# Swap by swap: an antibody Fv against MTERF1

The target was the chloroplast transcription termination factor MTEF1 (MTERF1) from Arabidopsis thaliana.

Target sequence: AGETSDTGILFREKLIYLQDLNVDPHKALRVNPSLRSAPISSVVSVETLLSSTGLSRPAVGRILDMFPDLLTSDPESEILPVLRFLSNEISISEQDIPKSISRCPRLLISSVDYQLRPALTFLKTLGFVGRDTITSRNTVLLVSNVERTLIPKIEYLEEGLGFTREEVAKMVVRSPALLTYSVDNNLVPKVEFFIEEMRGDVKELKRFPQYFSFSLERKIKPRHRLLKEHGILMPLSEMLKVSDGQFNHWLLELRLRSAERR

Starting Fv, numbered sequentially along each chain: VH: QVQLVESGGGVVRPGRSLRLSCAASGFTFDNYGINWVRQAPGKGLEWVAIISWDGSNKYYRDSVKGRFTISRDDSKNTLYLQMNSLRTEDTAVYYCARHPYIWSGYRTFGMDVWGLGTTVTVSS VL: DIVMTQSPLSLSVTPGEPASISCRSSQSLLYSNGYNYLDWYLQKPGHSPQLLIYWGSYRASGVPDRFSGSGSGTEYTLKISRVEAEDVGVYYCMQHLQYPFTFGQGTKLEIK

All structures and binding effects described here were predicted by a model, and none was measured in a lab.

## Heavy-chain N31Y, W53Q, S104Y and R107N

The first mutant combined heavy-chain N31Y, W53Q, S104Y and R107N, and its predicted affinity was far lower than the starting design's. Heavy-chain Asn31 had rested against target Leu80 and hydrogen-bonded to Arg84, which also supported heavy-chain Trp53. In CDR-H3, Ser104 and Arg107 had only grazed the target near Glu94.

The mutant could not be placed reliably. Disrupting the contacts around target Arg84 is a plausible cause, but no swap was tested alone.

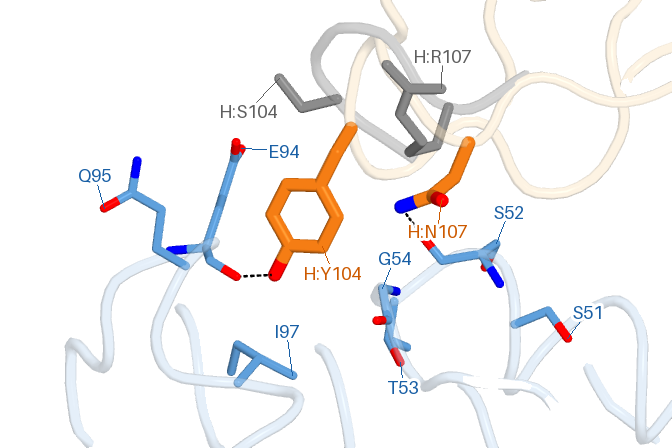
Heavy-chain S104Y and R107N near target Ser52, Glu94 and Ile97, with the old binder overlaid on the new pose, old side chains gray, new ones orange and target residues blue. Only one of the repeated predictions is pictured each time, with dashes for its possible hydrogen bonds; the text goes by what most predictions agree on, which may be fewer bonds.

## Heavy-chain Y101L with light-chain W55D and Y58E

Heavy-chain Y101L with light-chain W55D and Y58E had a strongly negative predicted effect. Heavy-chain Tyr101 had lain against target Leu49 and Pro75. In CDR-L2, Trp55 had covered target Thr48 and Ser51, while Tyr58 touched target Val44 and hydrogen-bonded to Glu47 and Arg57.

No dependable binding arrangement emerged. The swaps removed broad aromatic surfaces and added negative charge to a loop that had faced target Glu47, and either change may have hurt.

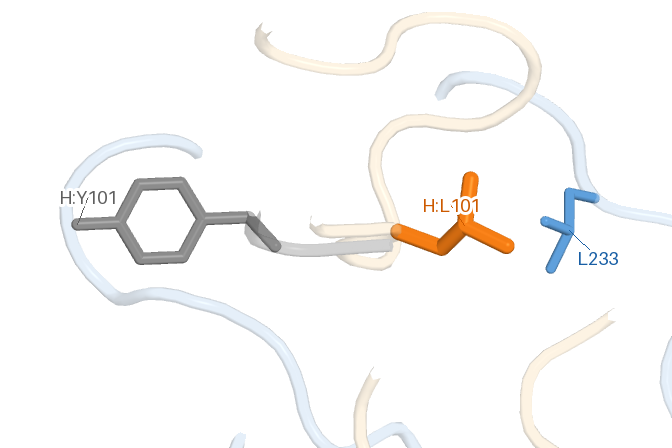
Heavy-chain Y101L with target Leu233, the old binder overlaid on the new pose.

## Light-chain G56A, A60F, H96A and Y99T

Predicted affinity was higher with light-chain G56A and A60F in CDR-L2 plus H96A and Y99T in CDR-L3. None of these positions consistently touched the target before or after, so contacts do not explain the gain. The swaps may have helped settle nearby loops. All four were carried forward in the new running best.

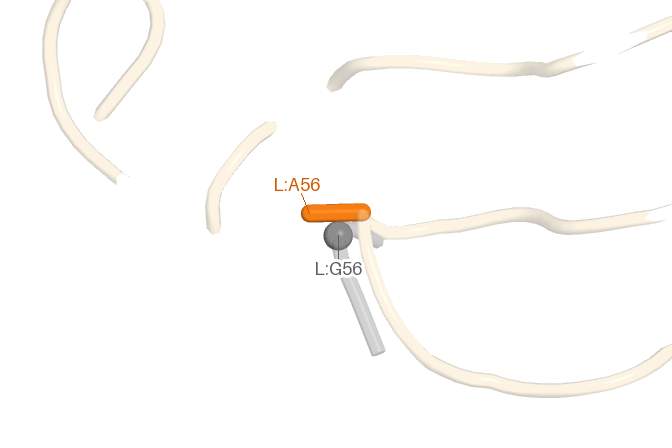
Light-chain G56A, with no target residue close enough to draw.

## Heavy-chain Y101W

Heavy-chain Y101W, in CDR-H3, left predicted affinity about the same. The tyrosine had contacted target Leu49, Pro75 and Glu76. The larger tryptophan kept Leu49 and Pro75, lost Glu76 and reached Thr48 and Leu80. Other contacts appeared too, including a hydrogen bond from heavy-chain Ser104 to target Glu94. The wider footprint brought no clear benefit, and tyrosine stayed.

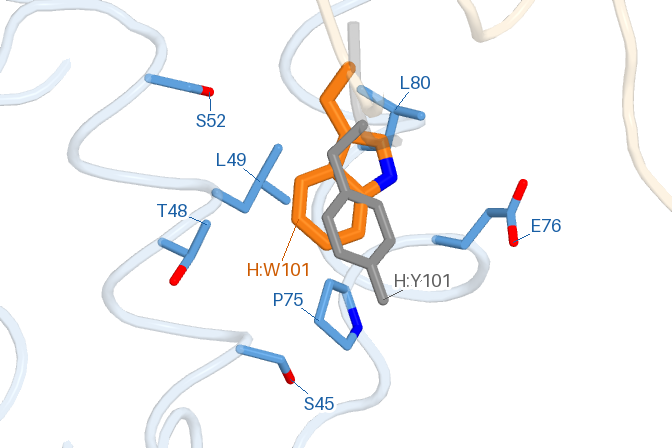
Heavy-chain Y101W among target Thr48, Leu49, Pro75, Glu76 and Leu80.

## Heavy-chain Y101W and S104T

Pairing heavy-chain Y101W with S104T had a roughly neutral predicted effect. Tryptophan added target Thr48 to the tyrosine's partners, and threonine, with its extra methyl group, pressed against target Glu94 where serine had only brushed it.

Meanwhile, heavy-chain Trp103 lost target Leu83, and light-chain Asn33 lost a backbone hydrogen bond with target Arg57. Gains and losses may have cancelled, and neither swap was kept.

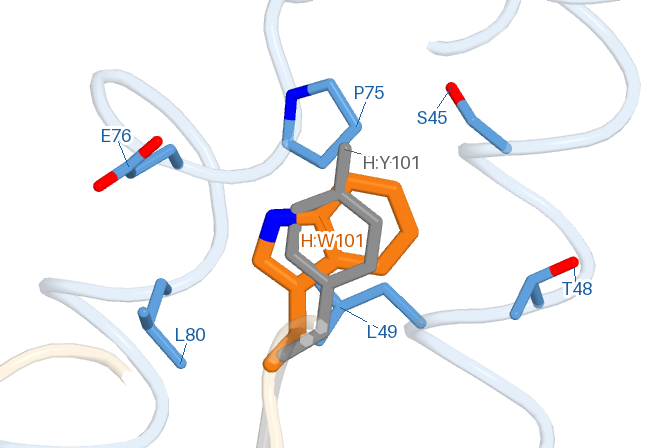
Heavy-chain Y101W beside target Thr48, Leu49, Pro75 and Glu76.

## Heavy-chain G110A and M111F

The predicted effect of heavy-chain G110A and M111F was slightly positive. Neither CDR-H3 position made a lasting target contact in either form. Alanine restricts the backbone more than glycine, and phenylalanine is more rigid than methionine, so a steadier loop is one possible explanation. Both swaps joined the running best.

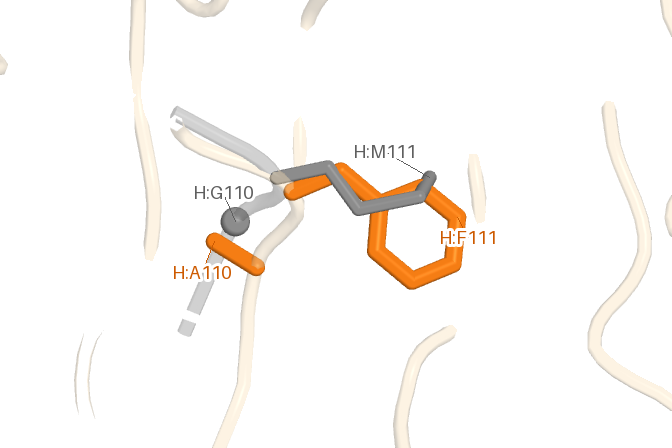
Heavy-chain G110A and M111F, with no target residue near enough to show.

## Heavy-chain I102T, Y106K and V113I

With heavy-chain I102T, Y106K and V113I, predicted affinity hardly moved. Tyr106 had skimmed target Glu94, and lysine formed no persistent contact there despite its complementary charge. The other two CDR-H3 positions had no regular target partner before or after. The running best was unchanged.

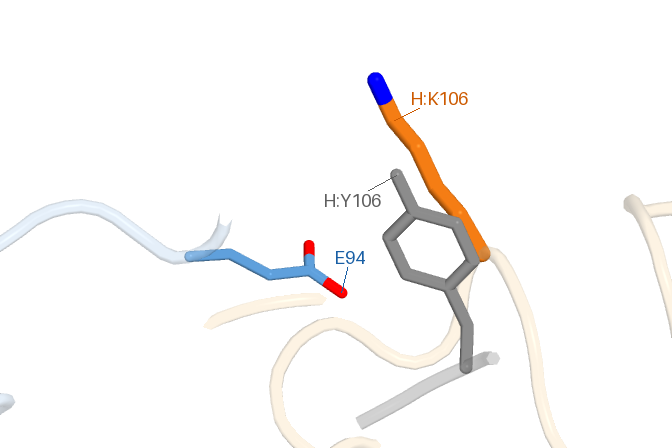
Heavy-chain Y106K and target Glu94.

## Heavy-chain W103F

The CDR-H3 swap heavy-chain W103F made little difference to predicted affinity. Tryptophan had nestled against target Thr53, Leu83, Ser87 and Ile97, and the smaller phenylalanine retained all but Leu83.

Nearby, heavy-chain Tyr101 lost target Leu49 and Pro75, while heavy-chain Ile102 picked up target Leu49, Ser52 and Leu80. That rearrangement may have compensated for the smaller ring. The swap was not kept.

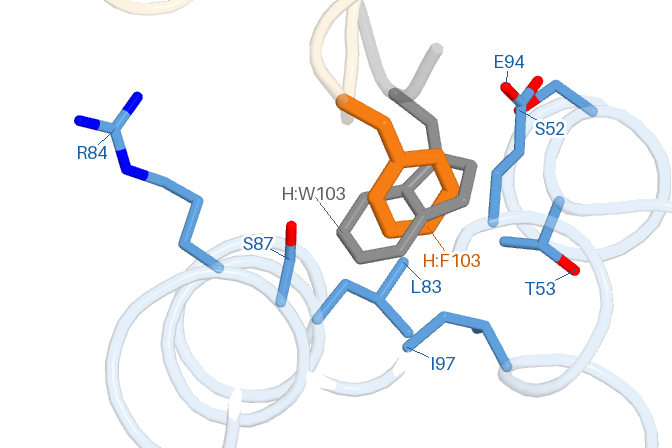
Heavy-chain W103F among target Thr53, Leu83, Ser87 and Ile97.

## Heavy-chain Y32R

Heavy-chain Y32R, in CDR-H1, gave far lower predicted affinity. Tyrosine had leaned on target Glu76 and hydrogen-bonded to it. Arginine stayed against Glu76 and formed a salt bridge.

However, the hydrogen bond from heavy-chain Asn31 to target Arg84 gave way to a backbone one, and heavy-chain Phe109 lost target Ser52. These shifts do not clearly account for so large a drop. Perhaps the salt bridge could not repay the cost of immobilizing arginine and stripping away its water. Tyrosine stayed.

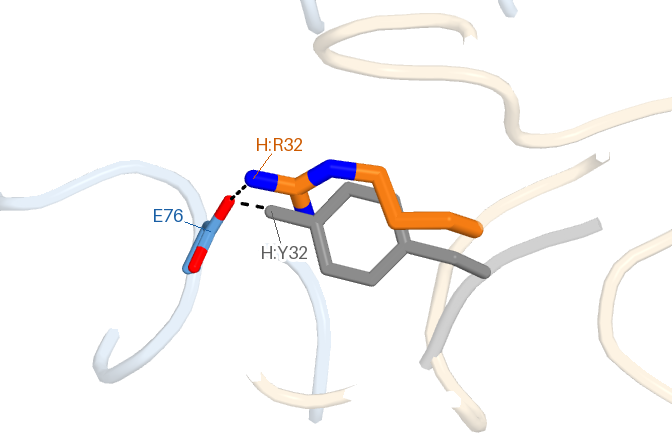
Heavy-chain Y32R beside target Glu76.

## Heavy-chain T108P and V113I

Together, heavy-chain T108P and V113I had a negative predicted effect. Neither position steadily engaged the target before or after, leaving no explanation in the contacts. Proline may have constrained CDR-H3 unfavorably, though it was not tested alone. Both swaps were dropped.

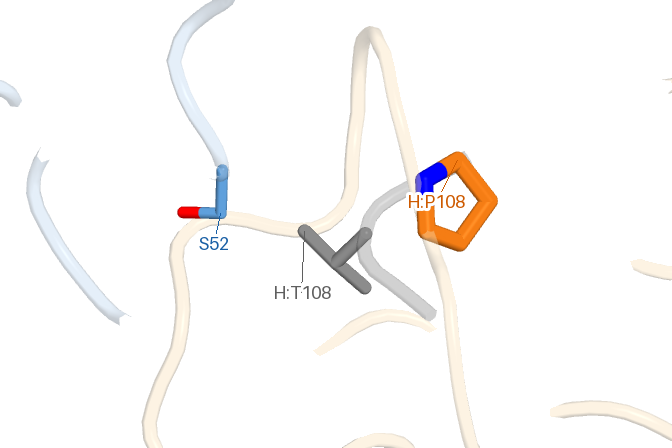
Heavy-chain T108P near target Ser52.

## Heavy-chain S56R and R98K

Predicted affinity was slightly higher for the mutant carrying heavy-chain S56R and R98K. In CDR-H2, Ser56 had lacked a stable partner, whereas the longer arginine reached target Asn88 and hydrogen-bonded to it. Position 98, at the base of CDR-H3, made no consistent target contact with either side chain.

The new bond could explain the gain, but an indirect contribution from Lys98 remains possible. This mutant became the running best.

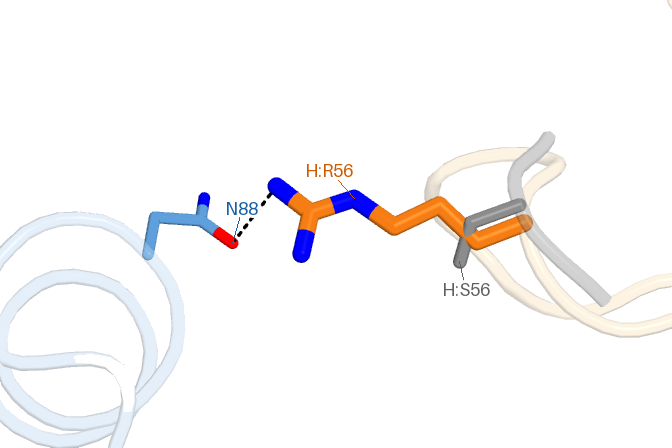
Heavy-chain S56R and target Asn88.

## Heavy-chain Y101W, revisited

On the updated running best, heavy-chain Y101W lowered predicted affinity. Tryptophan again kept target Leu49 and Pro75 and added Thr48. Elsewhere, heavy-chain Arg56 and Ser104 lost their hydrogen bonds to target Asn88 and Glu94, and heavy-chain Trp103 lost target Leu83.

Heavy-chain Trp53 and Tyr106 gained hydrogen bonds, but heavy-chain Asp54 came close to the similarly charged target Glu94. The larger ring seemed to fit locally while disturbing the wider interface of this background. It was not kept.

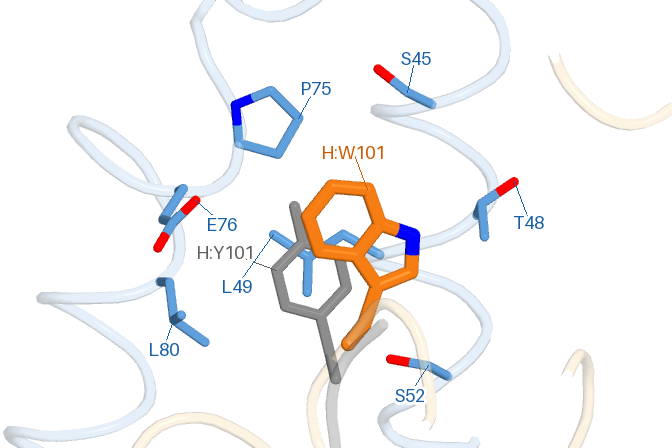
Heavy-chain Y101W with target Thr48, Leu49 and Pro75.

## Heavy-chain R56S and V113I

The heavy-chain reversion R56S, combined with V113I, had a negative predicted effect. Serine gave up the hydrogen bond to target Asn88, while position 113 still had no steady target contact. Since V113I had also appeared in a neutral mutant, the result supports a role for Arg56 without proving it. The running best stood.

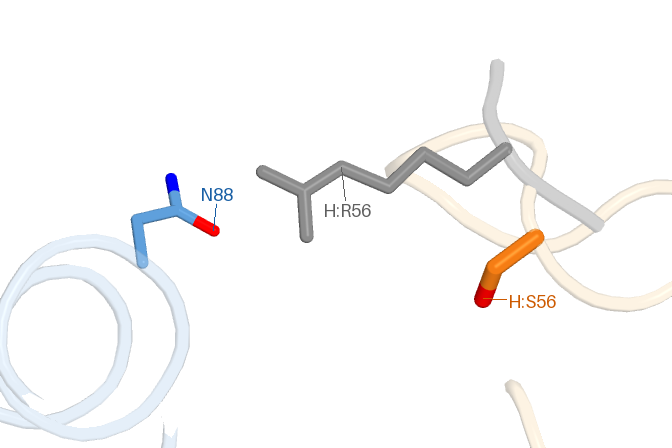
Heavy-chain R56S and target Asn88.

## Heavy-chain W103F, revisited

Repeating heavy-chain W103F on the current running best gave lower predicted affinity. Phenylalanine kept target Leu83 and Ile97 but exchanged Glu94 for Ser87. Despite some new contacts elsewhere, heavy-chain Arg56 and Ser104 lost their hydrogen bonds to target Asn88 and Glu94.

The earlier background had no Arg56 bond to lose, which may be why it tolerated the same swap. Tryptophan stayed.

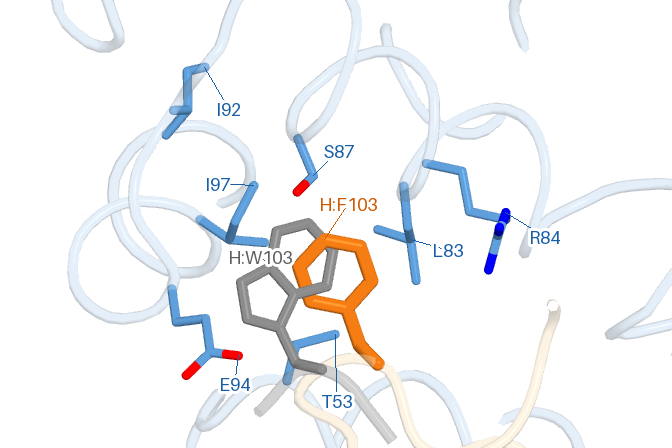
Heavy-chain W103F among target Leu83, Ser87, Glu94 and Ile97.

## The overall best design

The best design was the mutant that added heavy-chain S56R and R98K to the earlier heavy-chain G110A and M111F and light-chain G56A, A60F, H96A and Y99T. Its predicted affinity was far higher than the starting design's, and its interface was modelled with moderate confidence.

Final Fv: VH: QVQLVESGGGVVRPGRSLRLSCAASGFTFDNYGINWVRQAPGKGLEWVAIISWDGRNKYYRDSVKGRFTISRDDSKNTLYLQMNSLRTEDTAVYYCAKHPYIWSGYRTFAFDVWGLGTTVTVSS VL: DIVMTQSPLSLSVTPGEPASISCRSSQSLLYSNGYNYLDWYLQKPGHSPQLLIYWASYRFSGVPDRFSGSGSGTEYTLKISRVEAEDVGVYYCMQALQTPFTFGQGTKLEIK

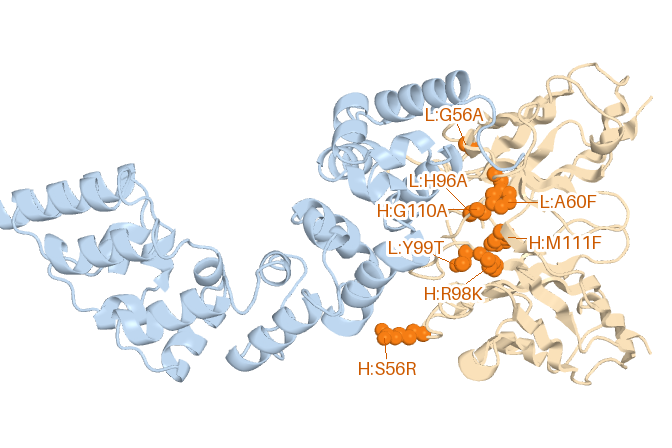
The final complex, with the target pale blue, the binder pale orange and side chains that differ from the start as orange spheres.

## What MTERF1 wants from a binder

The predictions favored keeping the aromatic side chains that carried the interface. Heavy-chain Tyr101 met target Leu49 and Pro75, heavy-chain Trp103 met target Leu83, Glu94 and Ile97, and heavy-chain Phe109 met target Thr48 and Ser52. Light-chain Tyr35, Tyr54, Trp55 and Tyr58 covered the target helix from Val44 to Ser52, with the tyrosines adding hydrogen bonds.

Around these rings, the models favored hydrogen-bonding side chains: heavy-chain Asn31 and Tyr32 near target Glu76 and Arg84, heavy-chain Ser104 at target Glu94, and probably a long donor such as heavy-chain Arg56 at target Asn88. Most retained swaps had no steady target contact, so supporting loop positions also deserve attention.

The predictions argued against arginine at heavy-chain position 32, replacing several interface residues that included aromatics at once, and possibly proline at heavy-chain position 108. Resizing the rings at heavy-chain positions 101 and 103 was neutral at best, and lowered predicted affinity in the most refined background.